User: I want to learn what improves a nanobody against a response regulator transcription factor from Streptomyces. Here are the two chains, each numbered sequentially from its first residue.
Target, possibly one domain of the full protein: MDHPPVIDEVELRILRLLCEGLGEAAIGRRVGLGHRTVQRRMRNLMTRWQVSGRVALGARAQELGLLSASGKG
Starting nanobody: QVQLQESGGGSVQAGGSLRLSCVASGSIIEIPRMDWYRQAPGKQRELVAGITSGGSTKYGDFVKGRFTISRDNAKNTVYLQMDSLKPEDTAVYYCAALVRLPNGYYYNYWGHGTQVTVSS

Computed backbone of the complex, before any changes:
């Protein structure tokens, strides 16, 4: 596989917690990462997906079907 | 790896119908989203329709209720029912999918495309 992924498992966990309303420090505690690492991963994802800001990031994730687990098993 | 294979394209007169299918095969853990795109000669590729594994849909503005996307999650297959076809729908139609692989990562895959030709 020579192409970079759209999102990895860690980034997806961060993204889902962000969309639940957690701040970056709280996300870090939940996923076992430092605050700065969470910020870096979120910035990298925003660049990769060509979006600006947390709202746009969440909207793109919903569009991709990555947040559909809410209310679903 | 993962392969997407479209089928169901062809020629039809204006006002007619076609049903496209696309099956995803390979080492697949899940497919959060499957889409249909189209591209006519000299034009930019555009989204026709998309559907999530949970069933949420969206459509390009030009569809105006004429096309319906659906999927069968058990078969890793997406469908596009195209009714009331117009000559401007003539294009190559591409299947696309966001796929989770066994390594846990998500990647975009594209099919080869299938030609749809609508004549007056």
């Amino acid at each position: 596989m020579d192409h970079p992924p759209v999102i990895d498992e860690v980034e997806l966990r961060i993204l889902r917690l962000l969309c639940e309303g957690l701040g970056e420090a709280a996300i870090g505690r939940r996923v076992g990462l430092g605050h700065r690492t969470v910020q870096r991963r979120m910035r990298n994802l925003m660049t990769r997906w060509q979006v600006s800001g947390r709202v746009a990031l969440g909207a793109r994730a919903q569009e991709l079907g990555l947040l559909s687990a809410s209310g679903k098993g | 790896q993962v392969q997407l294979q479209e089928s169901g394209g062809g020629s039809v007169q204006a006002g007619g119908s076609l049903r496209l299918s696309c099956v995803a095969s390979g080492s697949i853990i899940e497919i959060p989203r499957m889409d249909w795109y189209r591209q006519a000669p000299g034009k930019q590729r555009e989204l026709v329709a998309g559907i999530t594994s949970g069933g949420s849909t969206k459509y390009g503005d030009f569809v105006k209720g004429r096309f319906t996307i659906s999927r069968d999650n058990a078969k890793n297959t997406v469908y596009l029912q195209m009714d009331s076809l117009k000559p401007e729908d003539t294009a190559v139609y591409y299947c696309a999918a966001l796929v989770r692989l066994p390594n846990g990562y998500y990647y975009n895959y594209w099919g080869h495309g299938t030609q749809v030709t609508v004549s007056s």
Where does the binder sit?

Expert: It covers a mostly greasy patch built from two stretches of the target. One is the loop H3 to D8, running into a helix with E9 and L12. The other is the helix end Q62, E63 and L64, followed by G65 and L66 in a loop. V6, I7, L12, L64 and L66 supply the hydrophobic surface, while D8, E9 and E63 add negative charge around it.

In the starting design, the binder's CDR1 places P32 on G65 and L66, and R33 beside E63 and L64. From CDR2, T52 touches G65 and K58 forms a salt bridge with E63. CDR3 does the most: L98 packs against V6, L64 and L66, R100 pairs with E9, and the stretch Y105 to Y109 runs along the target's N-terminal loop. All of this comes from modelled structures, so take every statement about binding as a computed prediction, not a measurement.

User: Start with K58->H in CDR2 together with L101->K in CDR3. Compared with the baseline, which is predicted to bind more tightly?

Expert: Neither; the two look equivalent in the prediction, and the baseline stays as it is. K58 gives up its salt bridge with the target's E63, and H58 finds no lasting contact. L101 only grazes M1, and K101 touches nothing steadily. The likely reading is that the K58 salt bridge adds little here, perhaps because it lies at the edge of the greasy patch, though a paired edit can hide opposing effects.

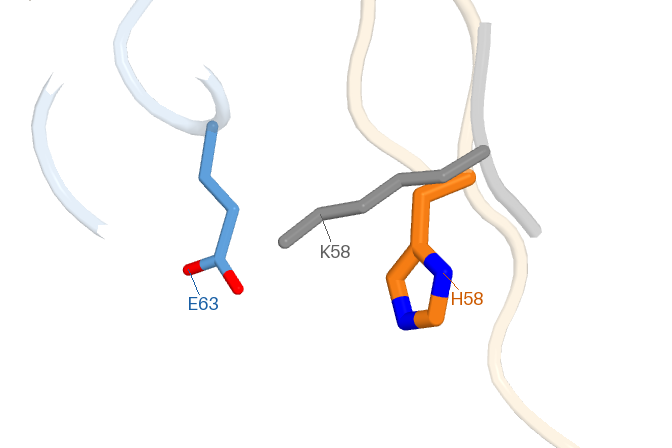
Close-up of K58->H, with the old side chain in gray, the new one in orange and the target's E63 in blue. Here and below, any dashes link polar atoms that lie close in one sampled model; the text follows the consensus of the predictions, so the two can differ.

User: Suppose the binder carries S53->D in CDR2 and Y106->D in CDR3. How is it expected to fare?

Expert: Much worse than the baseline, by prediction, so neither replacement is kept. Y106 lies against the target's I7, L12 and L66, and its backbone hydrogen-bonds with the backbone of V6 and I7. S53 merely brushes S68. With both aspartates in place, the model offers no binding pose it trusts, so there are no new contacts to read. A charged, short side chain is a poor match for the greasy pocket around Y106, which probably contributes, but the pair doesn't separate the two positions.

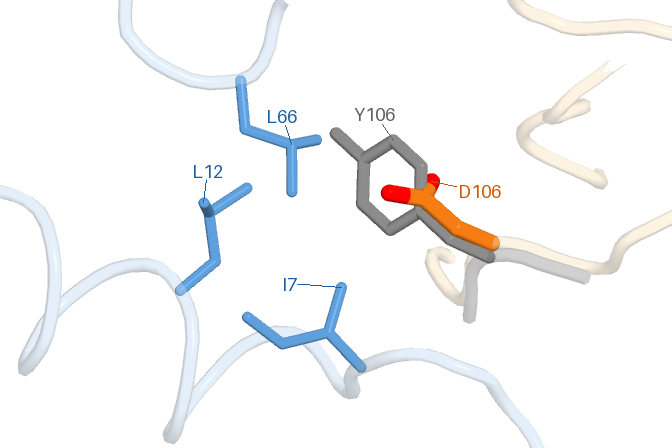
Close-up of Y106->D laid onto the earlier design's pose, with the target's I7, L12 and L66.

User: Does swapping two glycines, G54->L in CDR2 and G104->S in CDR3, weaken the predicted interaction?

Expert: Yes, the design is predicted to bind less well, and the baseline keeps both glycines. Yet the contacts grow: L54 now packs against the target's S68, where G54 reaches nothing, and S104 sits more firmly on E9, which G104 only skims. The contacts therefore don't explain the loss, and nothing here shows which replacement causes it. The useful lesson is that extra contact area doesn't guarantee a better prediction.

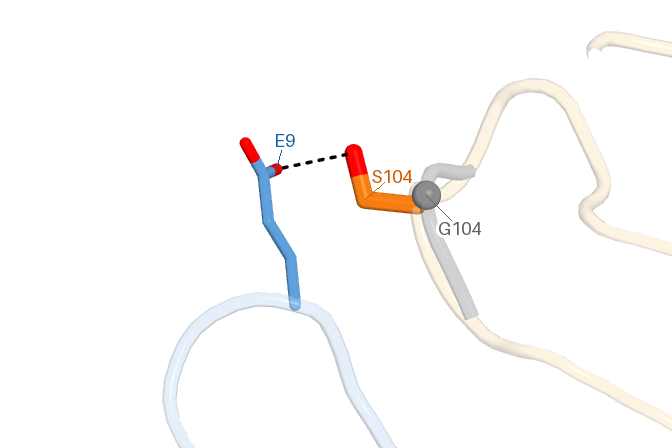
Close-up of G104->S beside the target's E9.

User: Now Y109->M, near the end of CDR3. Judge the variant: is predicted binding expected to drop?

Expert: No, it holds steady, and the baseline is unchanged. Y109 packs on the target's M1, and M109 does the same. The backbone of N108 also picks up a hydrogen bond to H3, without any visible benefit in the ranking. Both side chains are large and can make nonpolar contact, which may be all this outlying spot asks for.

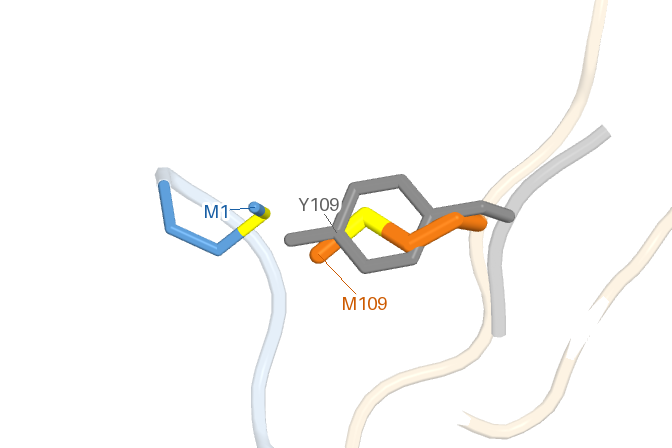
Close-up of Y109->M against the target's M1.

User: Next, CDR1: P32->D with R33->S. Which is predicted to be the tighter binder, this design or the baseline?

Expert: The baseline, by a wide margin in the prediction, so P32 and R33 both remain. P32 rests on the target's G65 and L66. R33 packs on E63 and L64, and its side chain hydrogen-bonds to the backbone of E63. The double variant has no reliably modelled pose, so its contacts can't be described. D32 puts a negative charge near the acidic E63 while S33 removes a positive one, a plausible source of trouble, but the two effects are not separated.

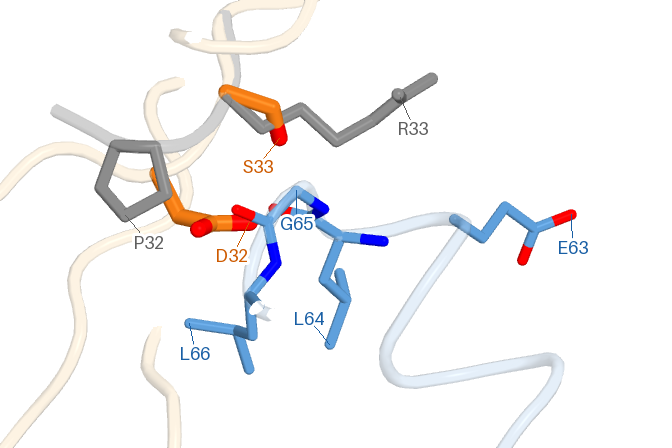
Close-up of P32->D and R33->S laid onto the earlier design's pose, with the target's E63, L64, G65 and L66.

User: What if P32 changes alone, P32->N? How would that binder be expected to do?

Expert: Much worse than the baseline, according to the prediction, and P32 is retained. This time the position is isolated. P32 packs on the target's G65 and L66; N32 instead uses its side chain to hydrogen-bond to the backbone of G65. N108 also gains a backbone hydrogen bond to H3. Two added hydrogen bonds don't make up for the change, which suggests that nonpolar contact matters more at 32 than polar bonding.

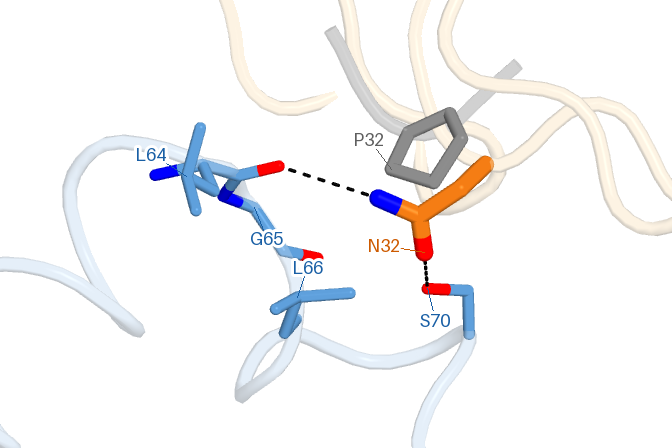
Close-up of P32->N, with the target's L64, G65, L66 and S70.

User: In CDR3, does combining G104->R with N108->W weaken the predicted interaction?

Expert: No, it is predicted to tighten, and both replacements enter the baseline. R104 packs on the target's E9 and forms a salt bridge with it, where G104 barely reaches. W108 keeps the contact with V6 that N108 makes, now through a large aromatic side chain. R33 loses its packing on E63 along the way. Opposite charges at E9 and more greasy surface at V6 both suit the site, but this design alone can't say which one helps.

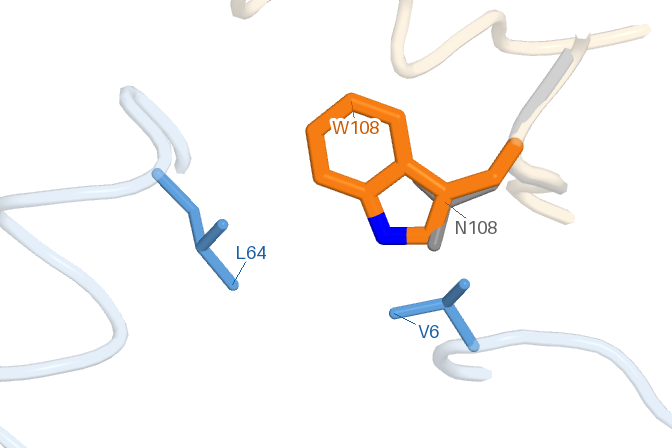
Close-up of N108->W, with the target's V6 and L64.

User: From that new baseline, take R104->G, back to the original glycine, together with Y106->F. Is predicted binding expected to drop?

Expert: No, it climbs again in the prediction, and both replacements are carried forward. G104 gives up the salt bridge with the target's E9, but R100 now forms one there instead. F106 keeps everything listed for Y106: packing on I7, L12 and L66, and the backbone hydrogen bonds with V6 and I7. The tyrosine's hydroxyl therefore seems unnecessary in this greasy pocket. How much of the gain belongs to F106 and how much to G104 remains open.

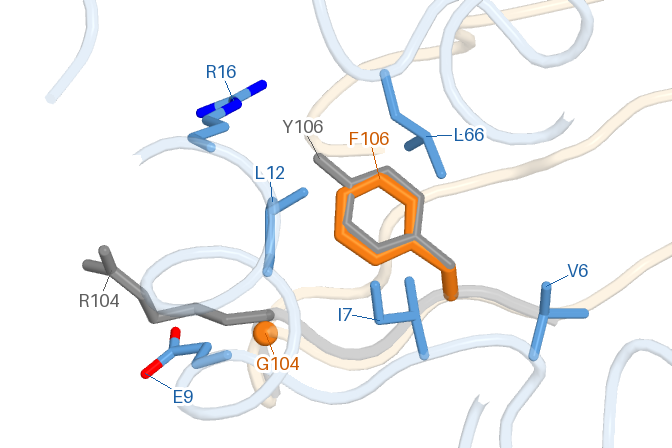
Close-up of Y106->F and R104->G, with the target's V6, I7, E9, L12, R16 and L66.

User: Try E30->D in CDR1 with W108->A in CDR3. Is this design or the baseline predicted to bind more tightly?

Expert: The baseline, and the predicted gap is large, so E30 and W108 stay. W108 packs on the target's V6 and L64, whereas A108 only grazes H3 and V6. Residue 30 has no steady target contact as either glutamate or aspartate. The lost aromatic surface at 108 is thus the likelier cause, although the pairing leaves some doubt.

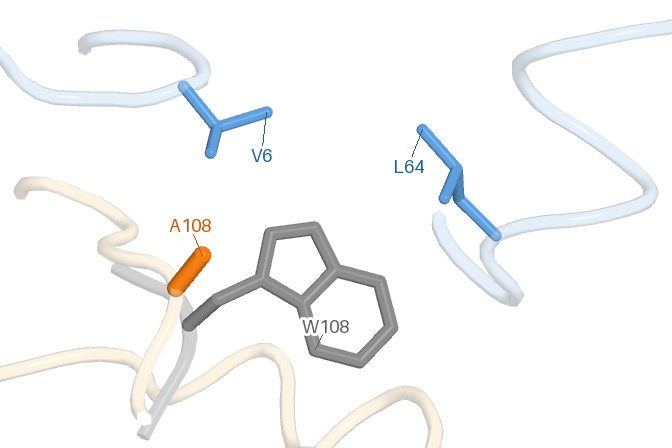
Close-up of W108->A, with the target's V6 and L64.

User: Suppose K58->V in CDR2 is joined by L98->M in CDR3. What is the expected result?

Expert: A much poorer binder than the baseline, as predicted, so K58 and L98 are kept. V58 loses the salt bridge with the target's E63 and touches nothing steadily. M98 still packs on V6 and L64 and even adds L66. The contacts don't settle the cause: K58->H also loses that salt bridge, in a design predicted to be on par, and M98 looks well placed. Either replacement, or the combination, could be responsible.

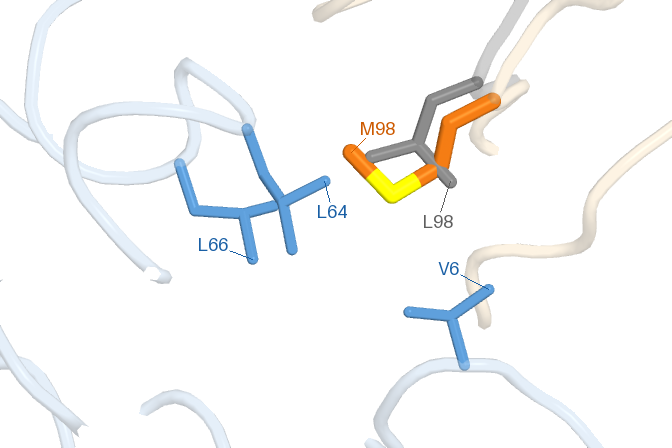
Close-up of L98->M, with the target's V6, L64 and L66.

User: Does S53->P in CDR2 along with L98->N in CDR3 weaken the predicted interaction?

Expert: Yes, severely in the prediction, and neither is adopted. L98 sits on the target's V6 and L64, and S53 just touches S68. The model can't place this variant with confidence, so what P53 and N98 would do is unknown. A polar asparagine suits a hydrophobic surface less well than leucine, which may be part of the answer, but P53 can't be ruled out.

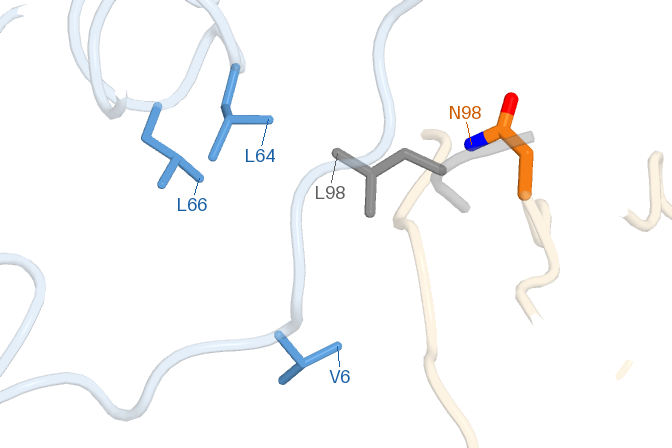
Close-up of L98->N, with the target's V6, L64 and L66.

User: Back to CDR1 for a single replacement, P32->G. Does predicted binding fall?

Expert: Yes, it falls far below the baseline in the prediction, and P32 remains. Its packing on the target's G65 and L66 shrinks to a light touch on L64 and G65. Elsewhere, E30 gains a salt bridge with R16, and R33 gains a backbone-to-backbone hydrogen bond with L64. Against that, R100 loses its salt bridge with E9 and ends up near the like-charged R16. Glycine has no side chain to fill the space, so the lost nonpolar contact is a reasonable explanation.

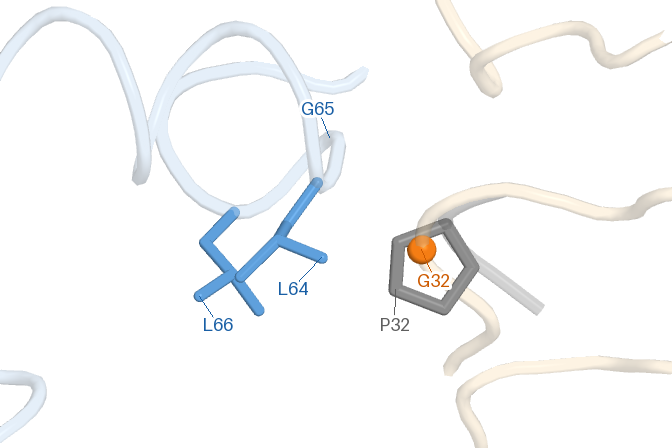
Close-up of P32->G, with the target's L64, G65 and L66.

User: Consider Y105->N in CDR3, on its own. Which is predicted to bind more tightly, the variant or the baseline?

Expert: The variant, and N105 joins the baseline. It still packs on the target's P5 and D8, as Y105 does, and its side chain adds a hydrogen bond to the backbone of E9. R100 loses its salt bridge with E9, yet the prediction improves anyway. A smaller, polar side chain appears to fit this more polar edge of the site, and because the replacement is made alone, the predicted gain belongs to it.

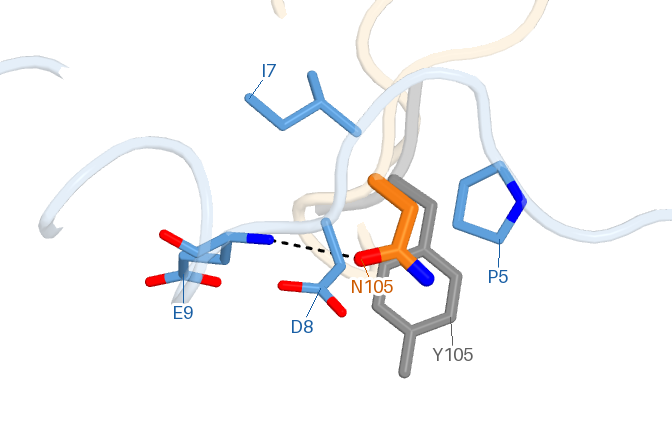
Close-up of Y105->N, with the target's P5, I7, D8 and E9.

User: If the binder then carries L98->F and Y107->D, both in CDR3, how should it compare?

Expert: It is predicted to be worse than the baseline, which keeps L98 and Y107. F98 holds the same three target residues as L98: V6, L64 and L66. Y107 packs on P5, while D107 only brushes H3, P4, P5 and V6. Nearby, N105 loses its packing on D8 and W108 loses V6, although G104 gains a backbone-to-backbone hydrogen bond with E9. Trading an aromatic ring for a small charged group beside prolines is a likely weakness, but F98 may also disturb its neighbors.

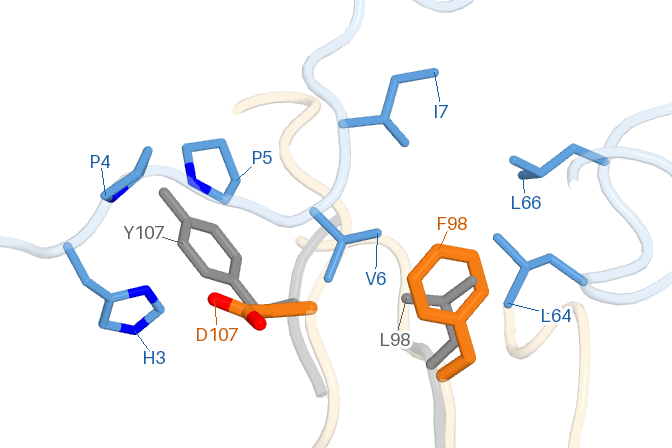
Close-up of L98->F and Y107->D, with the target's H3, P4, P5, V6, I7, L64 and L66.

User: Does R33->W in CDR1, made alone, weaken the predicted interaction?

Expert: Yes, it is predicted to weaken it, so R33 stays. W33 packs on the target's E63 and L64, but the hydrogen bond from R33's side chain to the backbone of E63 is gone. R100 regains its salt bridge with E9, and that isn't enough to compensate. Tryptophan offers bulk but no positive charge next to the acidic E63, which probably makes it the poorer match.

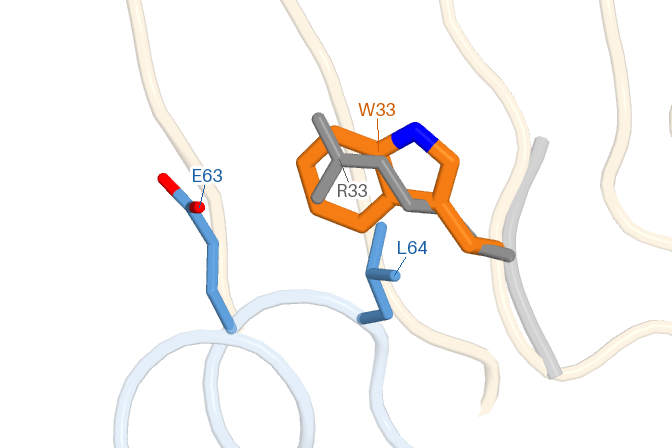
Close-up of R33->W, with the target's E63 and L64.

User: Judge T52->I in CDR2 with G104->R in CDR3. Is predicted binding expected to drop?

Expert: No, it holds level with the baseline, which is left unchanged. I52 packs on the target's G65 just as T52 does. R104 once more packs on E9 and forms a salt bridge with it. That added charge pair brings no visible gain in this setting, perhaps because E9 sits at the rim, though an opposing effect from I52 can't be excluded.

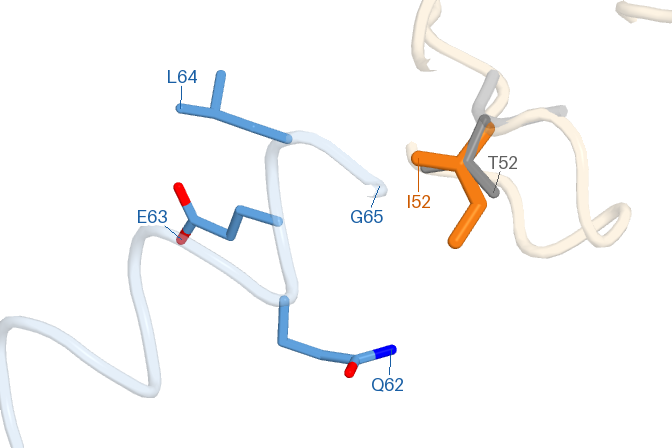
Close-up of T52->I, with the target's Q62, E63, L64 and G65.

User: And I31->V in CDR1? Which binder is predicted to be tighter?

Expert: Neither; they are predicted to be equivalent, and I31 stays. Neither I31 nor V31 makes a steady contact with the target, and the two side chains are similar in size and greasiness. Little change is what one would expect.

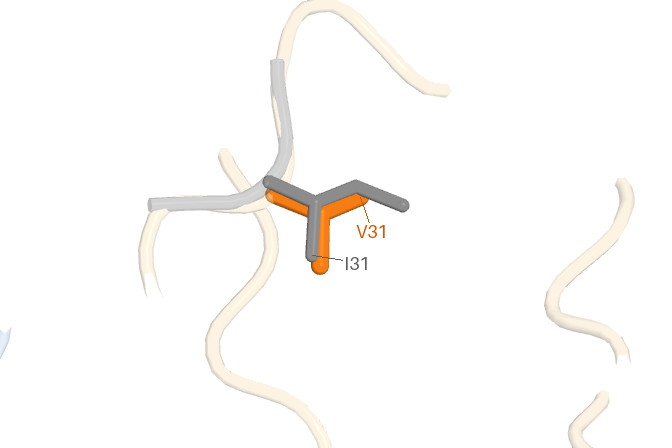
Close-up of I31->V, with no target residue near enough to be drawn.

User: So which design finishes as the best?

Expert: The one carrying Y105->N, Y106->F and N108->W, with every other position as in the starting nanobody. It is predicted to bind far better than the start, and its modelled interface is confident.
Final nanobody: QVQLQESGGGSVQAGGSLRLSCVASGSIIEIPRMDWYRQAPGKQRELVAGITSGGSTKYGDFVKGRFTISRDNAKNTVYLQMDSLKPEDTAVYYCAALVRLPNGNFYWYWGHGTQVTVSS

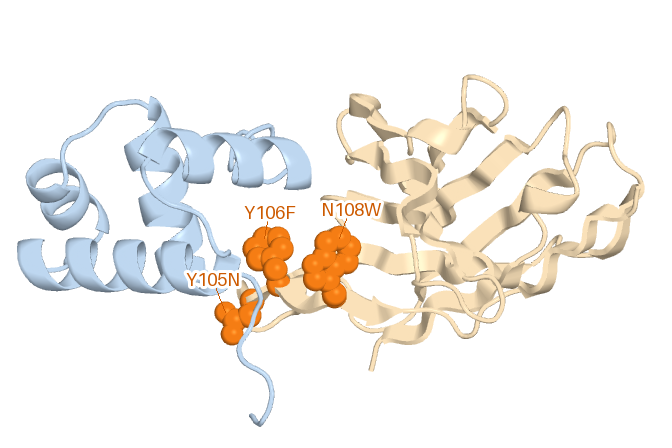
The whole final complex, with the target in pale blue, the binder in pale orange and the side chains that differ from the start as orange spheres.

User: What, then, does this target want from a binder?

Expert: The predictions favor a greasy core with a few well-placed polar contacts around it.

In CDR1, keep P32 against the target's G65 and L66. Asparagine and glycine each fare far worse there in the predictions on their own, and aspartate does so alongside R33->S. Keep R33 too, for its hydrogen bond to the backbone of E63; tryptophan alone is predicted to be worse.

In CDR3, position 106 calls for a large aromatic side chain over I7, L12 and L66. Phenylalanine appears in an improved design and aspartate in a much poorer one, both alongside other edits. Position 108 seems to want tryptophan over V6 and L64, and alanine looks like a poor substitute, again from paired edits. At 98, leucine is the safest choice: methionine, asparagine and phenylalanine all appear in designs predicted to be weaker, but never alone. At 107, an aromatic residue on P5 looks preferable to aspartate, with the same caution. Position 105 gives the clearest predicted gain: asparagine keeps the contacts with P5 and D8 and adds a hydrogen bond to the backbone of E9.

Salt bridges at the rim look less valuable. Losing the one between K58 and E63 costs nothing visible with histidine, though the valine design leaves a question. The pairing of R100 with E9 comes and goes without tracking the outcome, and R104 isn't clearly useful. Positions 31 and 109 tolerate the similar side chains tried, and T52->I looks tolerable too.

What to avoid is charge or lost bulk in the greasy core, and the assumption that a longer list of contacts means a better prediction. Whether any of these designs truly binds is still unknown.